# Side-chain edits in a minibinder against an Acinetobacter DUF892 family protein

The site on this Acinetobacter DUF892 family protein posed a mixed chemical problem. Its largely helical surface combined acidic side chains, which are costly to remove from water, with neutral polar groups and hydrophobic patches. A helical minibinder of 63 residues had to accommodate them all in one interface.

Target sequence: MNAKVQIQLSEQLIPFYSVADIISAYSLASESAIQLRTLTNQISKATVFVKAYAEENKVDSTIFAELENLIVISHQLANSQADTYGLELKRHKQEPDDQYNAGDLHDAYSLAYENTSWLQTMFYQIKDEAEIVKDAVKQNIHSAVFGGLDNLIHIAAYLADNHSNTFDVEREKYEAAWEVSKND

Starting binder sequence: LSEEAKKMTKEQRFEVRKQIRKNIGEVLEELIVFAKNPSEEGDAAIKYLLQVIIDLYAKSRQY

Structures and binding changes alike came from a model's prediction of each variant's interface, not from measurement. In each round, a script edited the best design so far, called the template.

## 1. R21T

R21T, in binder helix 2, reduced predicted binding. The arginine had formed salt bridges with target D107 and E114 and had lain against target L111. Threonine touched target E114 and W118 but, being short and neutral, could not replace the ion pairs. Their loss probably explained the decline, and the starting design remained the template.

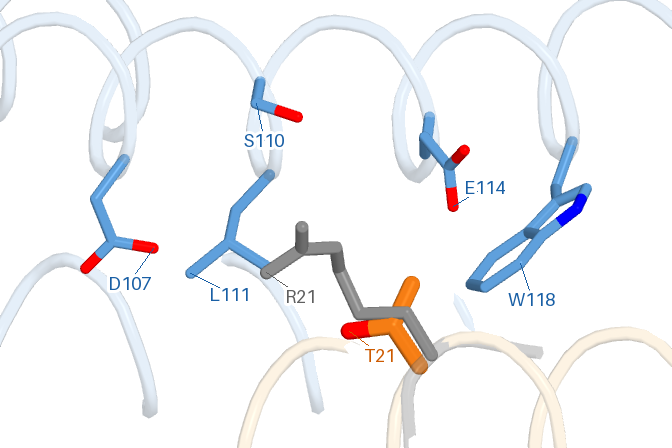
R21T is shown with target D107, S110, L111, E114 and W118, with the old side chain gray, the new one orange and target residues blue. Here and below, any dashes link polar atoms that lie close in one sampled model; the text follows the consensus of the predictions, so the two can differ.

## 2. I24L, I46H and R61Y

With I24L, I46H and R61Y together, predicted binding was much weaker. In the template, binder I24 rested on target W118, binder I46 met target N69, and binder R61 hydrogen-bonded to target T84 while touching L87. The variant could not be placed reliably on the target, so its contacts were unknown and no single edit could be blamed. All three were discarded.

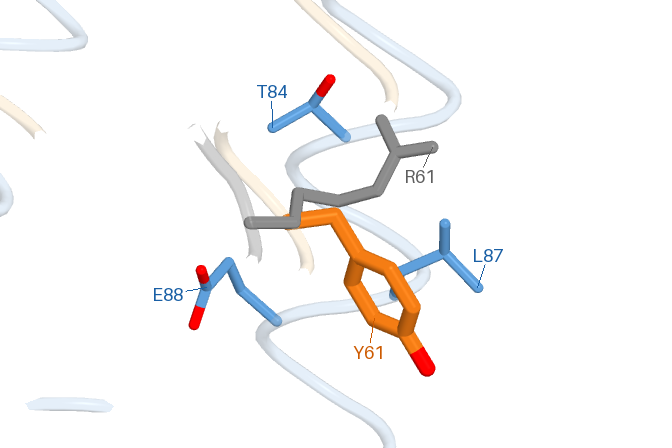
R61Y is shown with target T84, L87 and E88.

## 3. L50V

L50V, in helix 3, made a poorer predicted binder. Leucine had reached target I73 and Q76, whereas the shorter valine reached only Q76. Binder K10 gained polar contacts with target loop residues D97 and Q99, but these apparently did not offset the lost hydrophobic contact. The template kept its leucine.

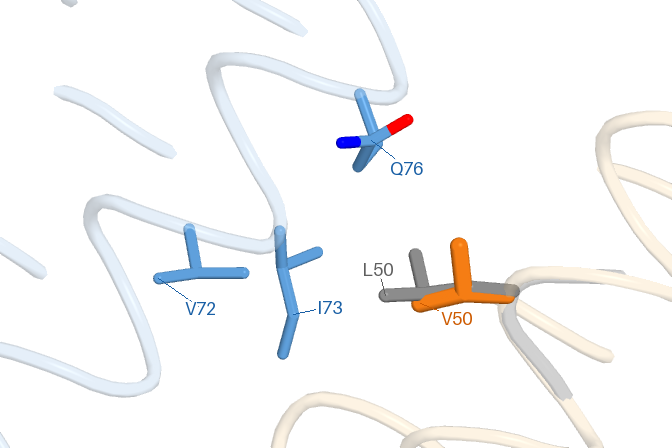
L50V is shown beside target V72, I73 and Q76.

## 4. L31F

Predicted binding was greatly reduced by L31F. The leucine, in helix 2, had sat against target I73, and the phenylalanine variant yielded no dependable bound arrangement. Because the position stayed hydrophobic, a plausible cause was too little room for a rigid aromatic ring. The edit was dropped.

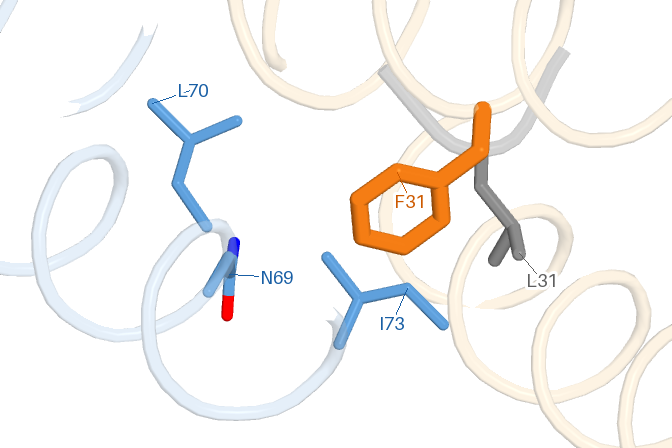
L31F is shown near target N69, L70 and I73.

## 5. I32T, P38T and I46T

The combination of I32T, P38T and I46T gave a much poorer predicted binder. Binder T32 still met target M122 and Q125, and binder T38, in the loop, still met target E66. Binder T46, however, lost the isoleucine's contact with target N69 and found no stable replacement.

The binder also shifted, separating its F14, L28 and A35 side chains from target H106, M122 and N69, respectively. Reduced hydrophobic bulk or a loop loosened by removing proline could have contributed, but the effects were not separable. The template stayed as it was.

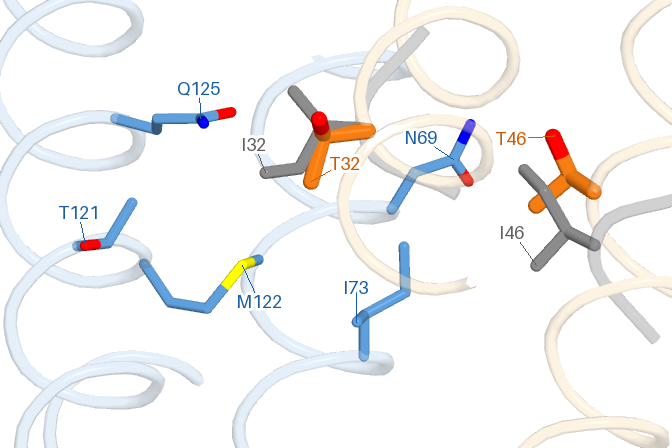
I32T and I46T are shown with target N69, I73, T121, M122 and Q125.

## 6. E11A, F14Y and Y57N

E11A, F14Y and Y57N sharply reduced predicted binding. Binder E11 had paired with target K182, and binder F14 had lain against target H106, D107 and W178. Binder Y57 had covered target L77, S80 and Q81 while hydrogen-bonding to Q81 and N115. Asparagine was probably too short to do the same, although the simultaneous edits and an uncertain modelled complex left the cause unresolved. None was retained.

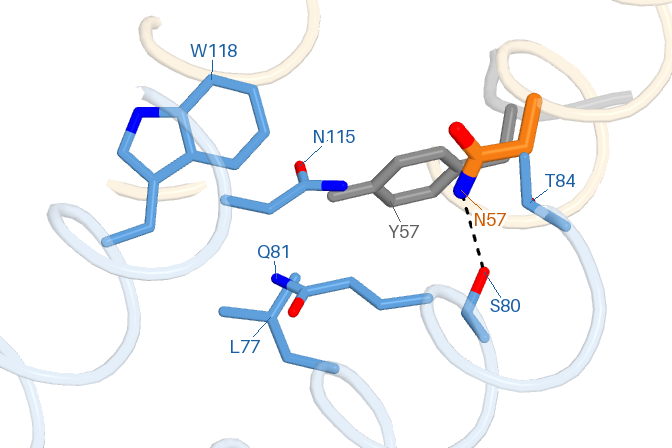
Y57N is shown among target L77, S80, Q81, T84, N115 and W118.

## 7. K10N, A35T and D43N

Predicted binding was far weaker after K10N, A35T and D43N. Binder K10 had formed a salt bridge with target D104. Binder A35 had nestled against target N69 and L70, with a backbone hydrogen bond to N69, which binder D43 only grazed. No trustworthy placement emerged for the variant, and it was set aside. Lost charge at position 10 and crowding at position 35 were both possible causes.

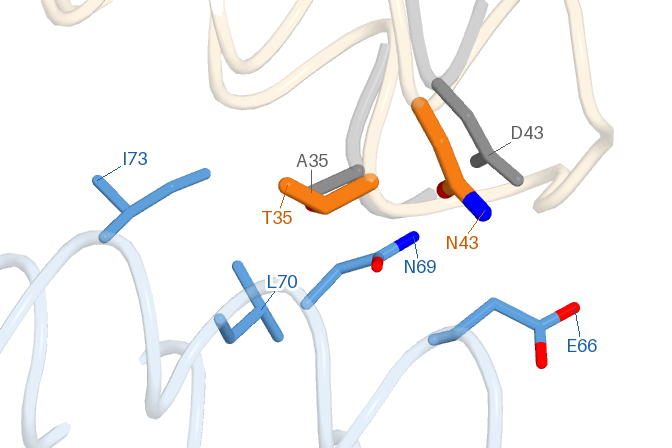
A35T and D43N are shown with target E66, N69, L70 and I73, with the variant overlaid on the template's pose.

## 8. L31A

L31A improved predicted binding. Alanine only brushed target I73, against which leucine had packed. Elsewhere, binder K10 gained a salt bridge with target D97, a hydrogen bond to the backbone of target Q99 and closer contact with target D104. Binder F14 and I32 lost contact with target H106 and Q125, respectively.

Taken with L31F, the result suggested that space was limited here and that a small side chain let the helix settle more favorably. This variant became the template.

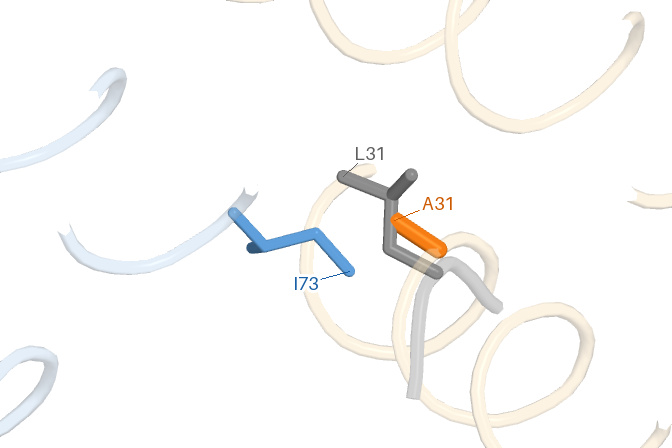
L31A is shown opposite target I73.

## 9. S60Y

S60Y, near the end of helix 3, produced a better predicted binder. Serine had made no consistent contact, whereas tyrosine reached target L111 and hydrogen-bonded to target D107. Binder R21 and Y57 gained packing against target S110 and N115, respectively, although binder R61 lost its hydrogen bond to target T84. A long ring with a polar tip appeared to suit this boundary between hydrophobic and acidic surface. The edit joined L31A in the template.

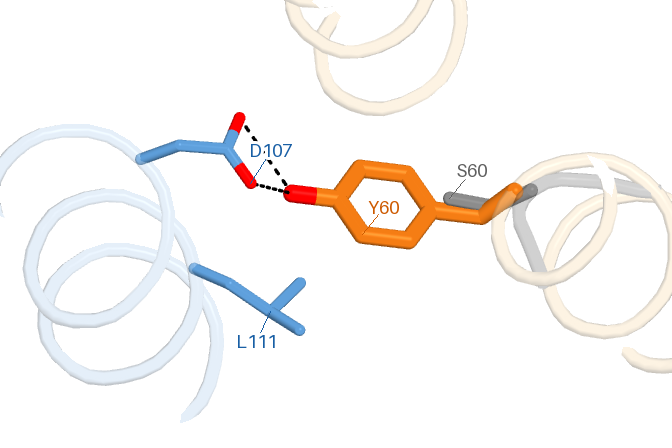
S60Y is shown with target D107 and L111.

## 10. L28D, I46V and R61K

Predicted binding was stronger with L28D, I46V and R61K. Binder L28 had pressed against target L77, W118 and M122, but aspartate only skimmed that patch. Binder V46 kept the isoleucine's contact with target I73 and gave up N69. Binder K61 retained target T84 and L87 and added D83, an acid compatible with its positive charge.

Nearby contacts also rearranged. Binder I53 replaced binder Y57 against target L77, binder Y60 took over from Y57 against target T84, and binder I32 regained target Q125. This round alone could not assign the gain to any one edit, and all three entered the template.

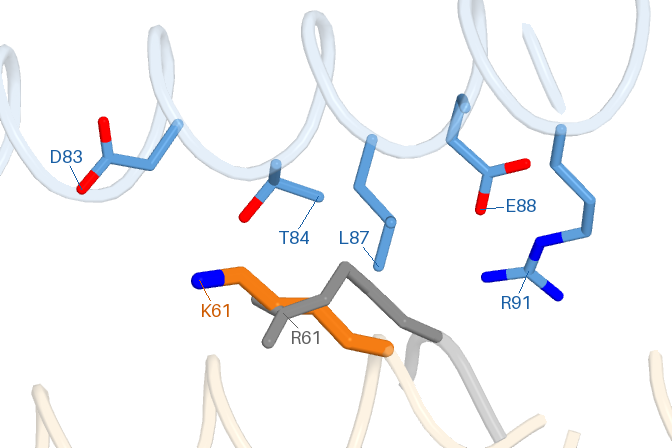
R61K is shown with target D83, T84, L87, E88 and R91.

## 11. D28L

The reversal D28L reduced predicted binding. Leucine restored packing against target L77 and W118, and binder Y57 returned to target L77. Meanwhile, binder R21, A35 and I53 lost contact with target S110, L70 and L77, respectively.

This comparison isolated position 28 and favored aspartate in this background, despite its hydrophobic surroundings. The local contacts did not explain that preference, though leucine may have compromised the fit elsewhere. The template kept D28.

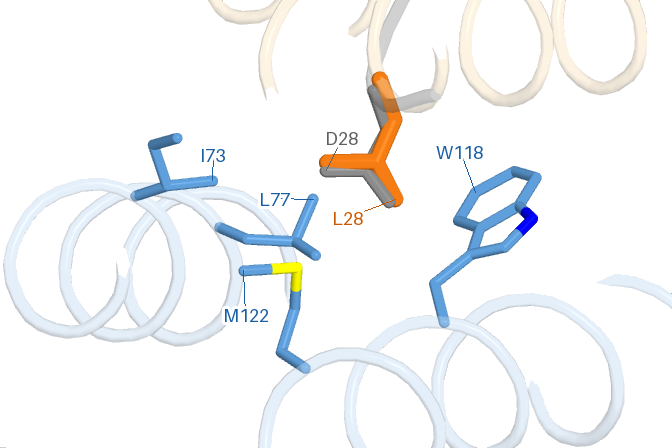
D28L is shown facing target I73, L77, W118 and M122.

## 12. R21Y

R21Y made a far poorer predicted binder. Arginine had bridged the charges of target D107 and E114 while lying along S110 and L111, and the tyrosine variant had no well-defined position on the target. As with threonine in round 1, removing positive charge beside these acids was the likely cost, perhaps compounded here by the ring's bulk. Arginine was retained.

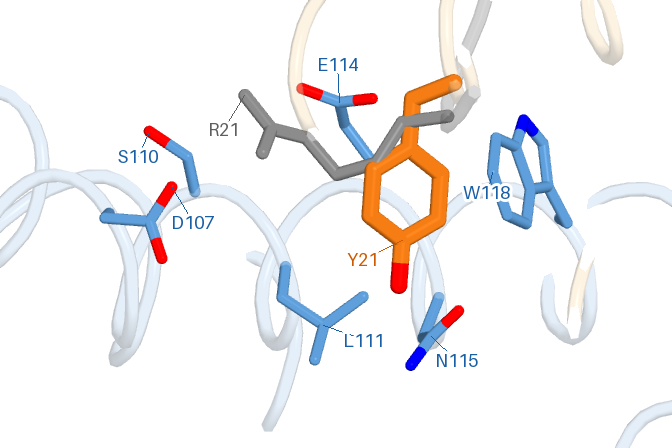
R21Y is shown with target D107, S110, L111, E114, N115 and W118, with the variant superimposed on the template's pose.

## 13. K10S

K10S greatly weakened predicted binding. The lysine, early in helix 2, had linked target D97 and D104 through salt bridges and hydrogen-bonded to the backbone of target Q99. The variant's contacts could not be assigned with confidence, but serine lacked both the reach and the charge for this role. The lysine therefore seemed to anchor this end of the interface, and it stayed in the template.

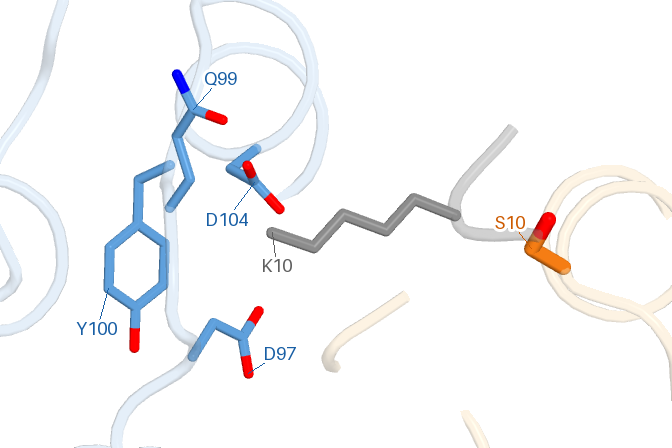
K10S is shown with target D97, Q99, Y100 and D104, with the variant overlaid on the template's pose.

## 14. Y60L

With Y60L, predicted binding was much reduced. Tyrosine had spanned target T84 and L111, whereas leucine touched only L111. Binder K10 also lost packing against target D97, and binder F14 exchanged target G103 and D104 for H106. The tyrosine's earlier hydrogen bond to target D107 was no longer evident in this template, so its advantage may have come from the ring's reach and shape. The edit was rejected.

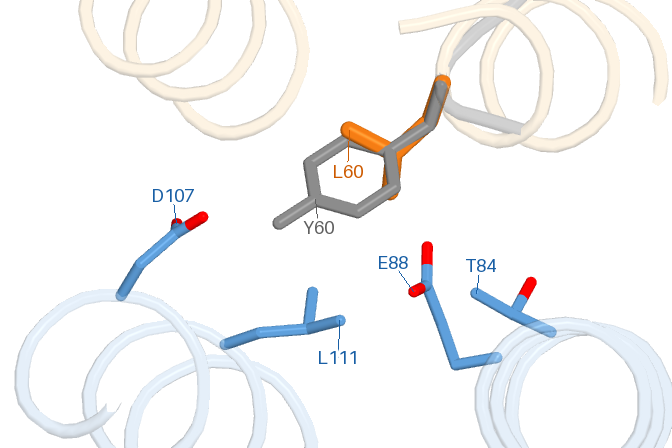
Y60L is shown with target T84, E88, D107 and L111.

## 15. R17W, R21Y and K61M

R17W, R21Y and K61M together left predicted binding far weaker. Binder R17 had formed salt bridges with target E88 and D107 and a hydrogen bond with target Y26, despite lying near the positive target R91. Binder R21 had paired with target D107 and E114, and binder K61 had rested against target D83, T84 and L87.

The modelled complex was unreliable, plausibly because so much positive charge had been removed opposite an acidic surface. R21Y had been very damaging alone, so the other edits could not be judged individually. None was carried forward.

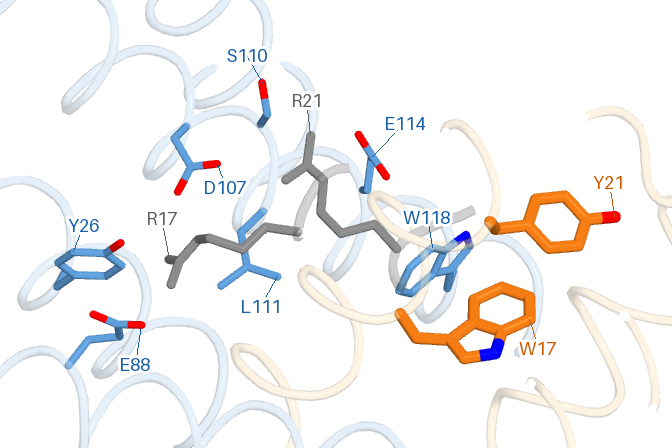
R21Y and R17W are shown with target Y26, E88, D107, S110, L111, E114 and W118, with the variant superimposed on the template's pose.

## 16. R13I

Predicted binding was sharply reduced by R13I. The only notable interface feature of this helix 2 arginine had been its proximity to target R91, a like charge. Removing that repulsion might have been expected to help, yet the variant could not be positioned with confidence. The contacts did not explain the result, although arginine may have supported the helix or the overall attraction to the acidic site. The template was unchanged.

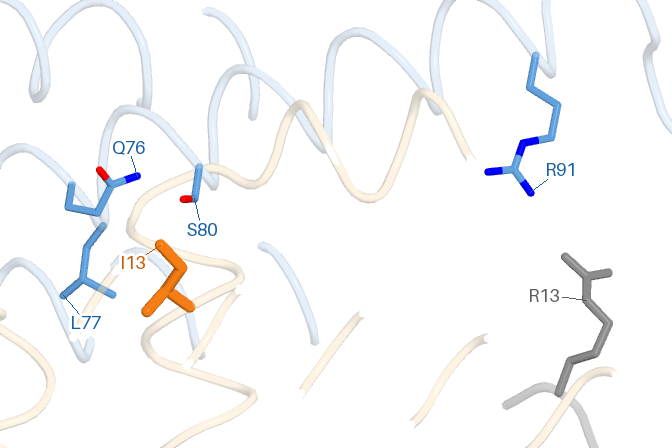
R13I is shown with target Q76, L77, S80 and R91, with the variant overlaid on the template's pose.

## The best design and what the target favored

The best design was the template from round 10, which carried L28D, L31A, I46V, S60Y and R61K. Its predicted binding was far stronger than that of the starting design, and its interface was modelled with confidence.

Final binder sequence: LSEEAKKMTKEQRFEVRKQIRKNIGEVDEEAIVFAKNPSEEGDAAVKYLLQVIIDLYAKYKQY

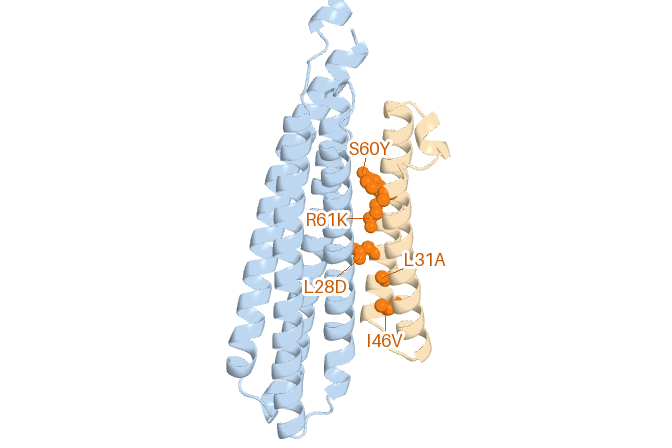
The final complex is shown with the target pale blue, the binder pale orange and the side chains that differ from the start as orange spheres.

The predictions favored long, positive side chains on binder helix 2, with K10 facing target D97 and D104, and R21 facing target D107 and E114. Binder R17 made similar ion pairs but was never edited alone, while binder R13 was preferred to isoleucine for unclear reasons.

On helix 3, they favored leucine over valine at position 50, against target I73, and tyrosine over serine or leucine at position 60, against target L111. Binder F14, I24, I32, A35 and Y57 supplied further packing, although their individual contributions, like those of V46 and K61, were not isolated.

More hydrophobic contact was not always better, since the predictions preferred alanine at binder position 31 and aspartate at position 28 to leucine. They disfavored bulk at position 31, shorter side chains at positions 50 and 60, and neutral replacements for the positive residues facing the target's acidic surface.